Interviewer: How does the starting design, a 69-residue minibinder, sit on its target, an ABC transporter substrate-binding protein from Clostridioides difficile?

Target: MDKFIAAFYDKEDMATSELNKTAQKVEEVSKKIKNKAKPKVVWASVYEGSAYIAPKDSYVDNMIKMAGGINACASIDSNEGRVSIEQLHEVAKDADIFVYSSSSDYAPNLDSIKSSAPVLADLDVVKNGNLWVFAPDYYQSVDKTDELIVDLVEMFHPGTTGEKIKHYINYDK

Starting design: GEEEKKEIKQEVMDIIYKAKFSKNRELTREALIKFEEIYKEVKDDNDEESIKIRKEIEKFQKEGNAFLQ

Predicted starting complex, target first:
Amino acid sequence: MDKFIAAFYDKEDMATSELNKTAQKVEEVSKKIKNKAKPKVVWASVYEGSAYIAPKDSYVDNMIKMAGGINACASIDSNEGRVSIEQLHEVAKDADIFVYSSSSDYAPNLDSIKSSAPVLADLDVVKNGNLWVFAPDYYQSVDKTDELIVDLVEMFHPGTTGEKIKHYINYDK
Amino acid sequence: GEEEKKEIKQEVMDIIYKAKFSKNRELTREALIKFEEIYKEVKDDNDEESIKIRKEIEKFQKEGNAFLQ
């Protein structure tokens, strides 16, 4: 089993048929993105003066890699995933995409995110309309990892999948 | 005291985000069990920190149970 797929399955409790479906989908999309430039991706949220980032080797880190992105926060050494807002801002200055890890139910618009984390408002990725949140159904579903990855492939490499993004919402301008 | 509640809140938030970023069913179940006990400890407290703790646990209970379905 491929190293990335094996690590992914170790962190997710899935039925065998869903594991095979996820592996097949990952192989399909990998061929399409093989020669594409990899965007720098920040996957994080802010709560009361702390930032929470997708750490290296997490489930999210593996999804970002599989979709052909670079996890900008993987450079921050944090066992808990909790970092200062200044640490987050430093890696986010050069990010191409920001996935704000909260659903639209709790972060209903860009202004709510800017109010919670004013320091993020001056980031190029936010100004350029490349901030995304989770759709309301993001956490509901046992074995939709294949759909989550396909959405990220389309987000990171627009026009690749021929499918609409289902589980993420873009908060452009 | 209030400092004790701030420490409990920090522990709750750290556990929530570790579970969310791992998307691991076992970690989610373990967090849900631990949060039932914490919730009982703060359910009748009306200080600001206890209210925040309950709100974050309730939010995670909804998201975590939806994930486990």
């Amino acid at each position: 089993m491929d190293k990335f797929i094996a690590a992914f399955y170790d962190k997710e409790d899935m039925a065998t048929s869903e594991l095979n479906k996820t592996a097949q989908k990952v192989e399909e999309v990998s061929k399409k993105i093989k020669n594409k430039a990899k965007p720098k991706v920040v996957w994080a949220s802010v709560y009361e003066g702390s930032a929470y980032i997708a750490p290296k080797d997490s489930y999210v880190d593996n999804m970002i890699k599989m979709a052909g992105g670079i996890n900008a926060c993987a450079s921050i050494d944090s066992n808990e995933g909790r970092v200062s807002i200044e640490q987050l801002h430093e890696v986010a200055k050069d990010a191409d995409i920001f996935v704000y890890s909260s659903s639209s139910d709790y972060a209903p618009n860009l202004d709510s995110i800017k109010s919670s984390a004013p320091v993020l408002a001056d980031l190029d990725v936010v100004k350029n309309g490349n901030l995304w949140v989770f759709a309301p159904d993001y956490y509901q579903s046992v074995d939709k990892t294949d759909e989550l990855i396909v959405d990220l492939v389309e987000m990171f490499h627009p026009g690749t999948t021929g499918e609409k993004i289902k589980h993420y919402i873009n908060y452009d301008k | 005291g209030e400092e004790e509640k701030k420490e409990i809140k920090q522990e709750v938030m750290d556990i929530i985000y570790k579970a969310k970023f791992s998307k691991n069913r076992e970690l989610t179940r373990e967090a849900l069990i631990k949060f039932e006990e914490i919730y009982k400890e703060v359910k009748d407290d009306n200080d600001e920190e206890s209210i925040k703790i309950r709100k974050e646990i309730e939010k995670f209970q909804k998201e975590g149970n939806a994930f486990l379905q």

Designer: Mainly through its first and third helices. The first lays Tyr17 and Phe21 against the target's Tyr52 and offers charges to Glu48, Glu80 and Arg82. The third runs past the target's Tyr47, Tyr106 and Tyr139. Every structure and change in binding here is computed rather than measured.

Interviewer: Which way does binding move with lysine 34 to tyrosine?

Designer: Downward, by prediction. The binder's Lys34, in the second helix, has no steady target contact, yet with tyrosine the complex cannot be placed reliably. The contacts don't explain why.

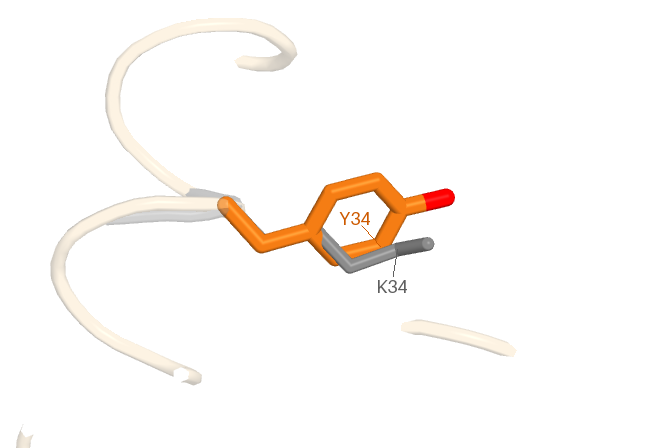
Lysine 34 to tyrosine on the earlier pose, with the old side chain gray, the new one orange and no target residues (otherwise blue) nearby. Here and below, any dashes link polar atoms that lie close in one sampled model; the description keeps to bonds found in a majority of the models.

Interviewer: Rank leucine 27 to glutamate against the incumbent, our best design so far.

Designer: The mutant is predicted to bind more strongly and takes over. Neither side chain holds a target contact from this second-helix position, though the binder's Lys20 gains a hydrogen bond to the target's Tyr139. The benefit is presumably indirect.

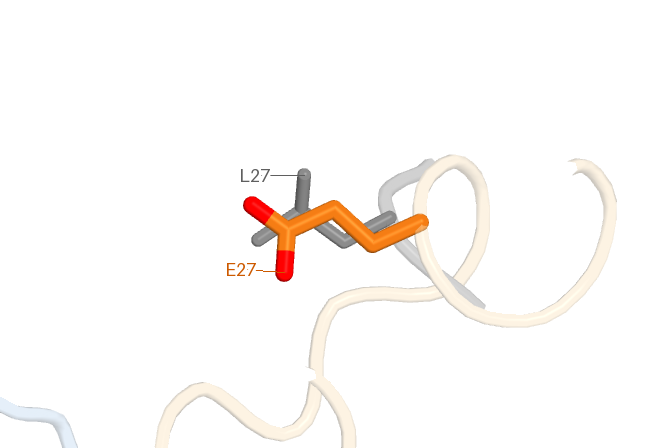
Leucine 27 to glutamate, with no target residue nearby.

Interviewer: Would tyrosine 17 to phenylalanine hurt?

Designer: Yes, it's predicted to. The tyrosine hydrogen-bonds to the target's Ser45 and lies against Tyr52. Phenylalanine keeps neither contact, and the binder sits differently, suggesting that the hydroxyl helps fix its position.

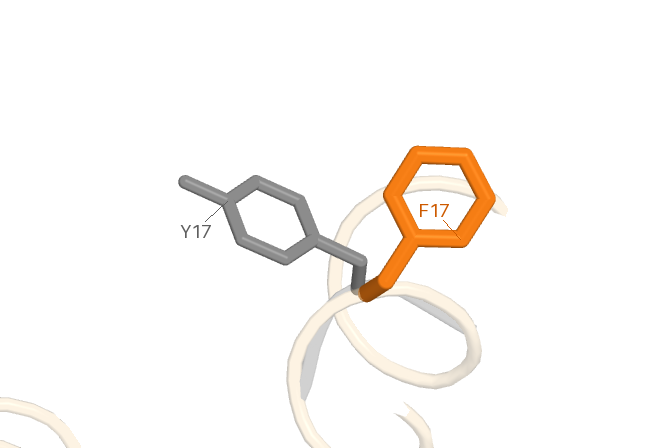
Tyrosine 17 to phenylalanine on the new pose.

Interviewer: I need something at least as good as the incumbent. Does aspartate 14 to tyrosine qualify?

Designer: No, its predicted binding falls far short. This first-helix aspartate forms a salt bridge with the target's Arg82 and a hydrogen bond with Tyr52. A bulky, neutral ring cannot replace that charge pairing, which may be why no dependable pose emerges.

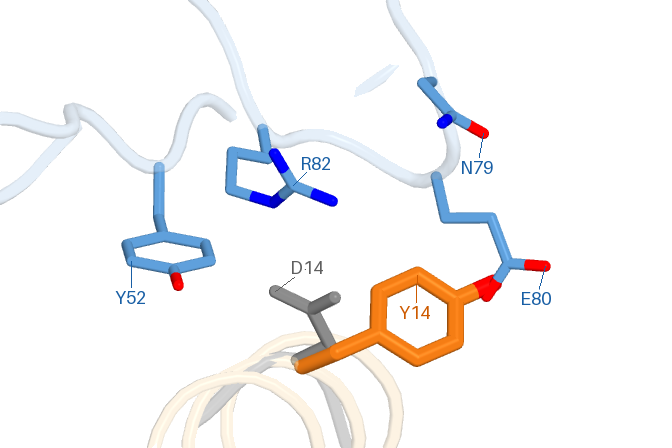
Aspartate 14 to tyrosine on the earlier pose, near the target's Tyr52, Glu80 and Arg82.

Interviewer: Predict what alanine 66 to valine does to complex formation.

Designer: It should be disfavored. Alanine, late in the third helix, rests against the target's Gln140. Valine loses that contact, the binder shifts, and its Asp14 and Lys20 lose hydrogen bonds. A branched side chain may fit poorly here.

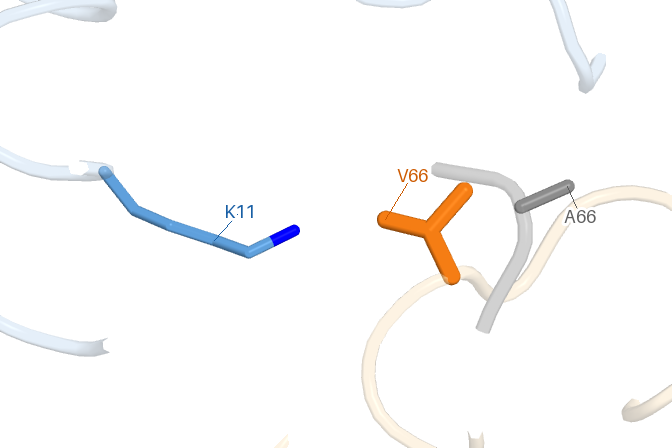
Alanine 66 to valine on the new pose, near the target's Lys11.

Interviewer: Where does lysine 62 to arginine send binding?

Designer: Sharply downward, in the prediction. This third-helix lysine only grazes the target's Tyr106, yet arginine leaves the pose uncertain. So slight a contact doesn't account for that.

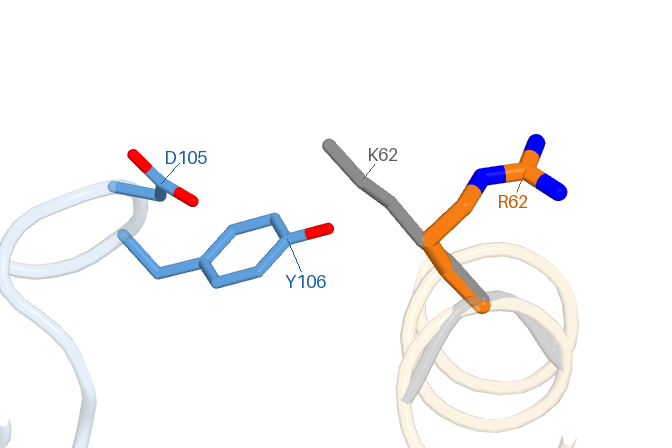
Lysine 62 to arginine on the earlier pose, near the target's Asp105 and Tyr106.

Interviewer: Which binds more strongly, the incumbent or lysine 59 to arginine?

Designer: The mutant is predicted to, and the edit stays. Arginine keeps lysine's packing against the target's Tyr106 and adds a hydrogen bond to Ser102, although the binder's Lys20 loses its bond to Tyr139. The longer reach and extra donors plausibly suit this target loop.

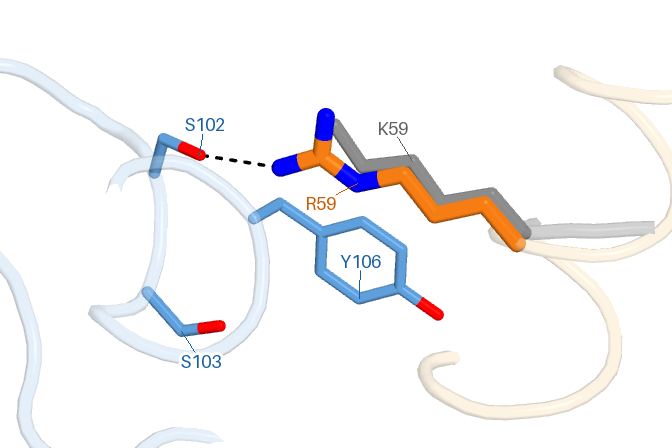
Lysine 59 to arginine beside the target's Ser102, Ser103 and Tyr106.

Interviewer: Would arginine 59 to glutamate do harm?

Designer: Yes, a great deal is predicted. Arginine's contacts with the target's Ser102 and Tyr106 give way to no trustworthy pose. A shorter, negative side chain seems a poor substitute.

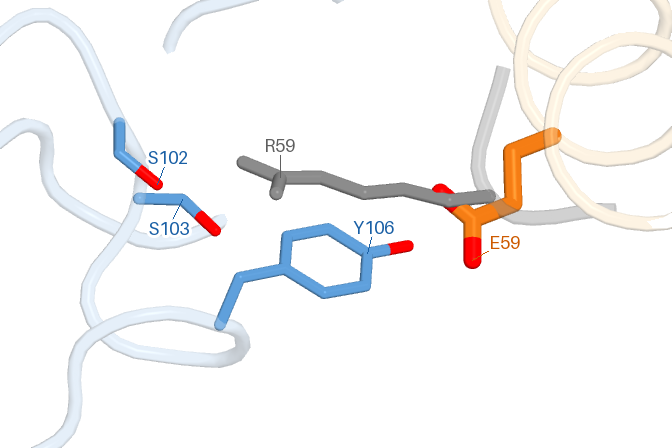
Arginine 59 to glutamate beside the target's Ser102, Ser103 and Tyr106.

Interviewer: Does glutamate 56 to lysine at least match the incumbent?

Designer: No, it's expected to bind far worse. This third-helix glutamate lies against the target's Tyr47, and with lysine the placement becomes unreliable. No salt bridge to the target is lost, so the contacts leave the size of the drop unexplained.

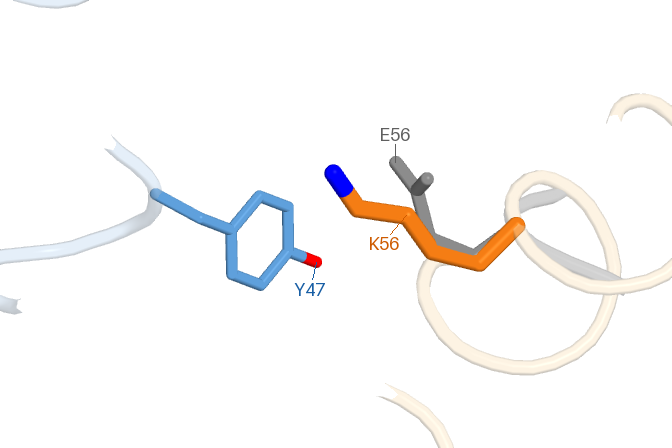
Glutamate 56 to lysine on the earlier pose, near the target's Tyr47.

Interviewer: What's the forecast for lysine 23 to methionine?

Designer: Complex formation is predicted to be strongly favored, making this the incumbent. From the loop after the first helix, lysine packs against the target's Tyr59; methionine also reaches Met63. An uncharged, flexible chain probably suits that hydrophobic patch, outweighing the binder's lost Gln10 hydrogen bond to the target's Tyr52.

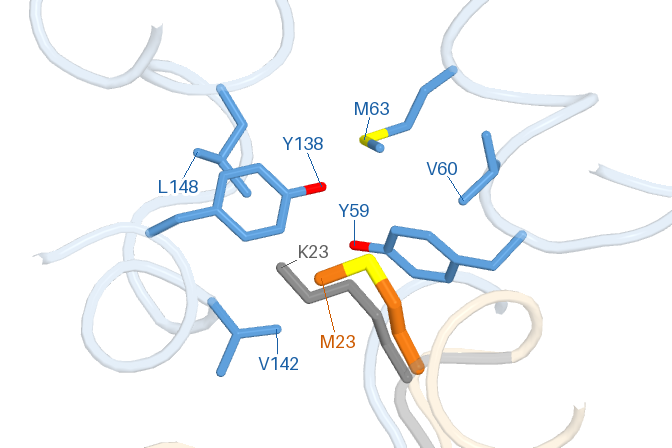
Lysine 23 to methionine among the target's Tyr59, Val60, Met63 and Leu148.

Interviewer: Which direction does glutamate 63 to valine take binding?

Designer: Steeply downward, as modelled. Both side chains touch the target's Tyr139, and the binder's Asn24 even gains a hydrogen bond to the target's Asp10. Contacts don't explain the loss, though valine's low helix propensity might contribute.

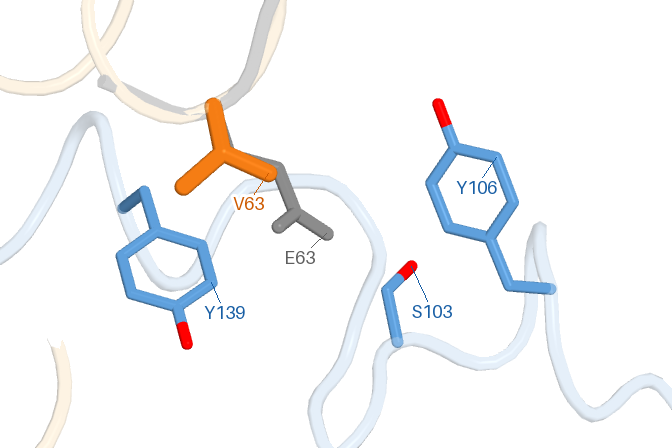
Glutamate 63 to valine near the target's Tyr106 and Tyr139.

Interviewer: Rank asparagine 24 to arginine against the incumbent.

Designer: The incumbent is predicted to bind more strongly. This loop asparagine brushes the target's Asp10, while arginine forms a salt bridge with it. Exposed charge pairs often earn little, but the reason for a loss is unclear.

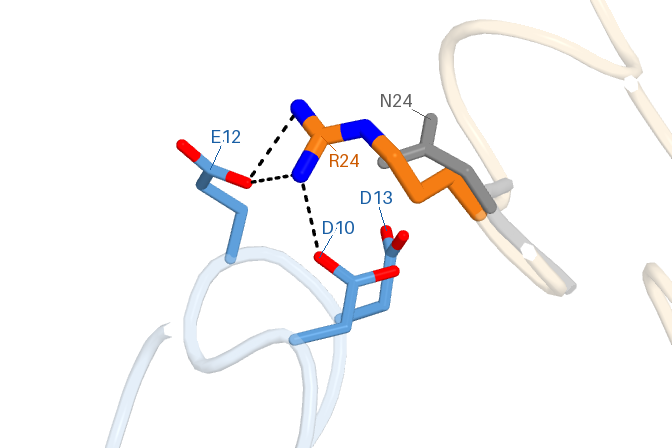
Asparagine 24 to arginine near the target's Asp10, Glu12 and Asp13.

Interviewer: Would lysine 62 to arginine hurt the present incumbent?

Designer: No real effect is predicted, and lysine stays. Arginine turns faint contacts with the target's Asp105 and Tyr106 into a hydrogen bond to Tyr106. The same edit fared far worse before Arg59 and Met23 entered the binder, so background appears to matter.

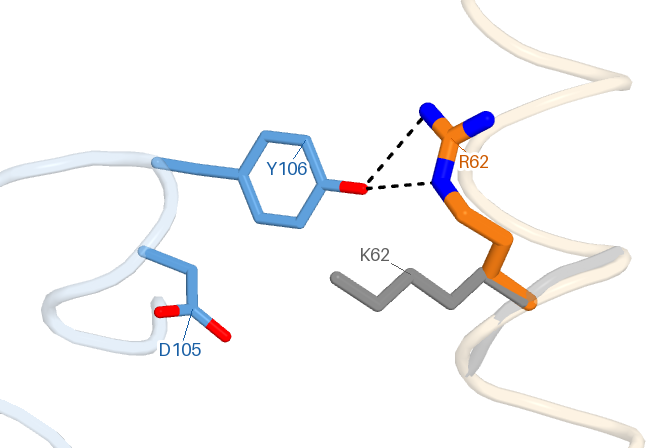
Lysine 62 to arginine beside the target's Asp105 and Tyr106.

Interviewer: Is lysine 52 to isoleucine at least as good as the incumbent?

Designer: No, it's predicted to fall short. This third-helix lysine pairs with the target's Glu48, whereas isoleucine only skims Glu48 and Tyr47. The binder's Lys9 also loses its packing against that tyrosine, while Gln10 regains its bond to the target's Tyr52. The missing salt bridge is the likely cost.

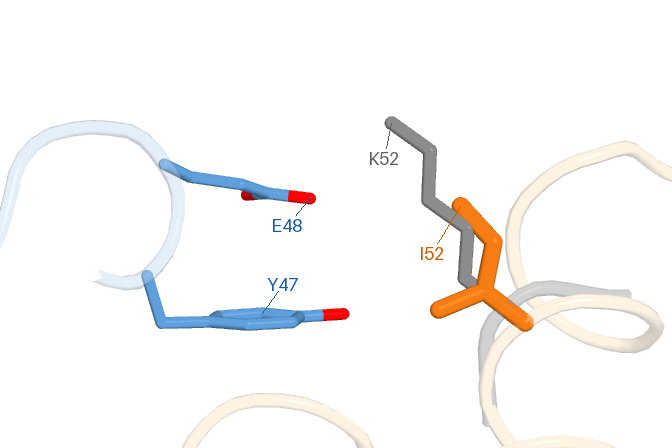
Lysine 52 to isoleucine beside the target's Tyr47 and Glu48.

Interviewer: Predict the effect of serine 22 to glutamate on the complex.

Designer: It should be about unaffected, so serine remains. At the end of the first helix, a glancing touch on the target's Tyr59 becomes packing against Ser58, apparently an even trade.

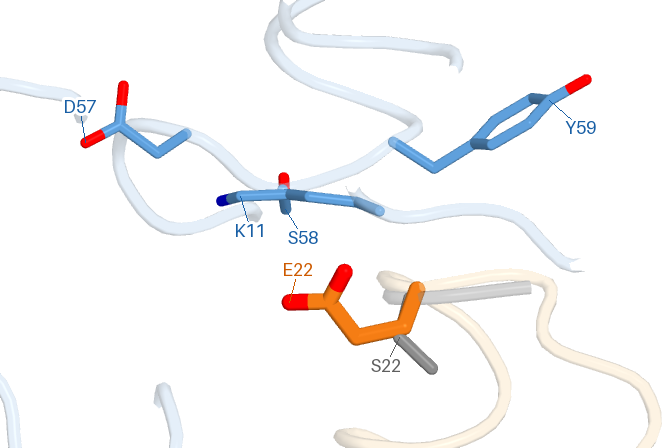
Serine 22 to glutamate near the target's Ser58 and Tyr59.

Interviewer: How does binding move with alanine 66 to phenylalanine?

Designer: Downward, by prediction. The ring keeps alanine's contact with the target's Gln140 and adds Tyr139. Since valine also lost ground, I infer that this spot prefers a small residue.

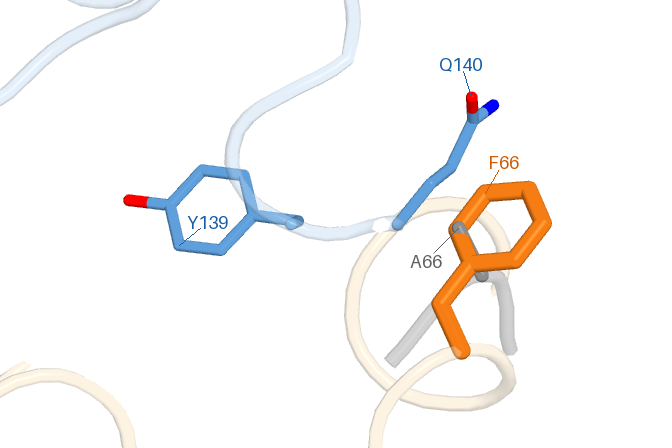
Alanine 66 to phenylalanine beside the target's Tyr139 and Gln140.

Interviewer: How does glutamate 63 to proline rank?

Designer: The incumbent is predicted to be far stronger. Glutamate rests on the target's Tyr139; with proline, no credible pose appears. Proline interrupts a helix's backbone hydrogen bonds, so, like valine, it may unsettle the third helix.

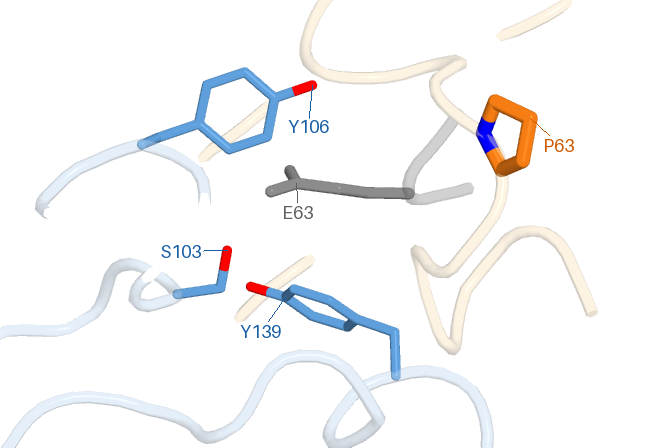
Glutamate 63 to proline on the earlier pose, near the target's Tyr106 and Tyr139.

Interviewer: Would glutamine 10 to glutamate hurt?

Designer: No real effect is expected, and glutamine stays. Its first-helix hydrogen bond to the target's Arg82 becomes a salt bridge. However, the binder's Asp14 loses its bond to the target's Tyr52, and the binder's Glu49 nears the like-charged target Glu48, perhaps cancelling the gain.

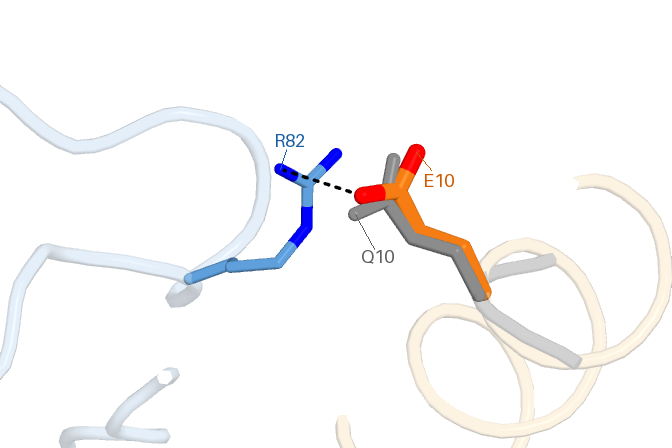
Glutamine 10 to glutamate beside the target's Arg82.

Interviewer: Which design comes out best overall?

Designer: The one combining leucine 27 to glutamate, lysine 59 to arginine and lysine 23 to methionine. It has a confidently modelled interface and is predicted to bind far better than the start.

Final design: GEEEKKEIKQEVMDIIYKAKFSMNREETREALIKFEEIYKEVKDDNDEESIKIRKEIERFQKEGNAFLQ

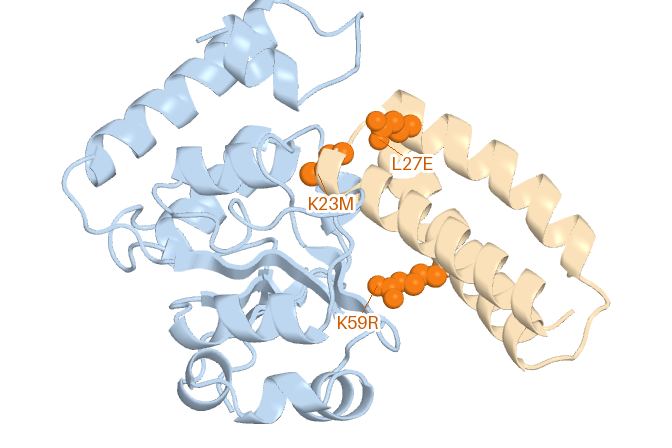
The final complex, with the target pale blue, the binder pale orange and changed side chains as orange spheres.

Interviewer: What does this target want from a binder?

Designer: The predictions favor Tyr17 bonding to the target's Ser45, hydrophobic Met23 against its Tyr59 and Met63, and Arg59 reaching its Ser102 and Tyr106. They favor charge pairs from binder Asp14 to target Arg82 and from binder Lys52 to target Glu48. The binder's Phe21 packs extensively around the target's Trp43 and Tyr52, though no mutant tests it.

They also favor glutamate at binder positions 27, 56 and 63, a small residue at 66 and, for unclear reasons, lysine over tyrosine at 34. They disfavor charge reversal at 56 or 59, valine or proline at 63, and arginine at 24. An extra contact alone does not ensure better predicted binding.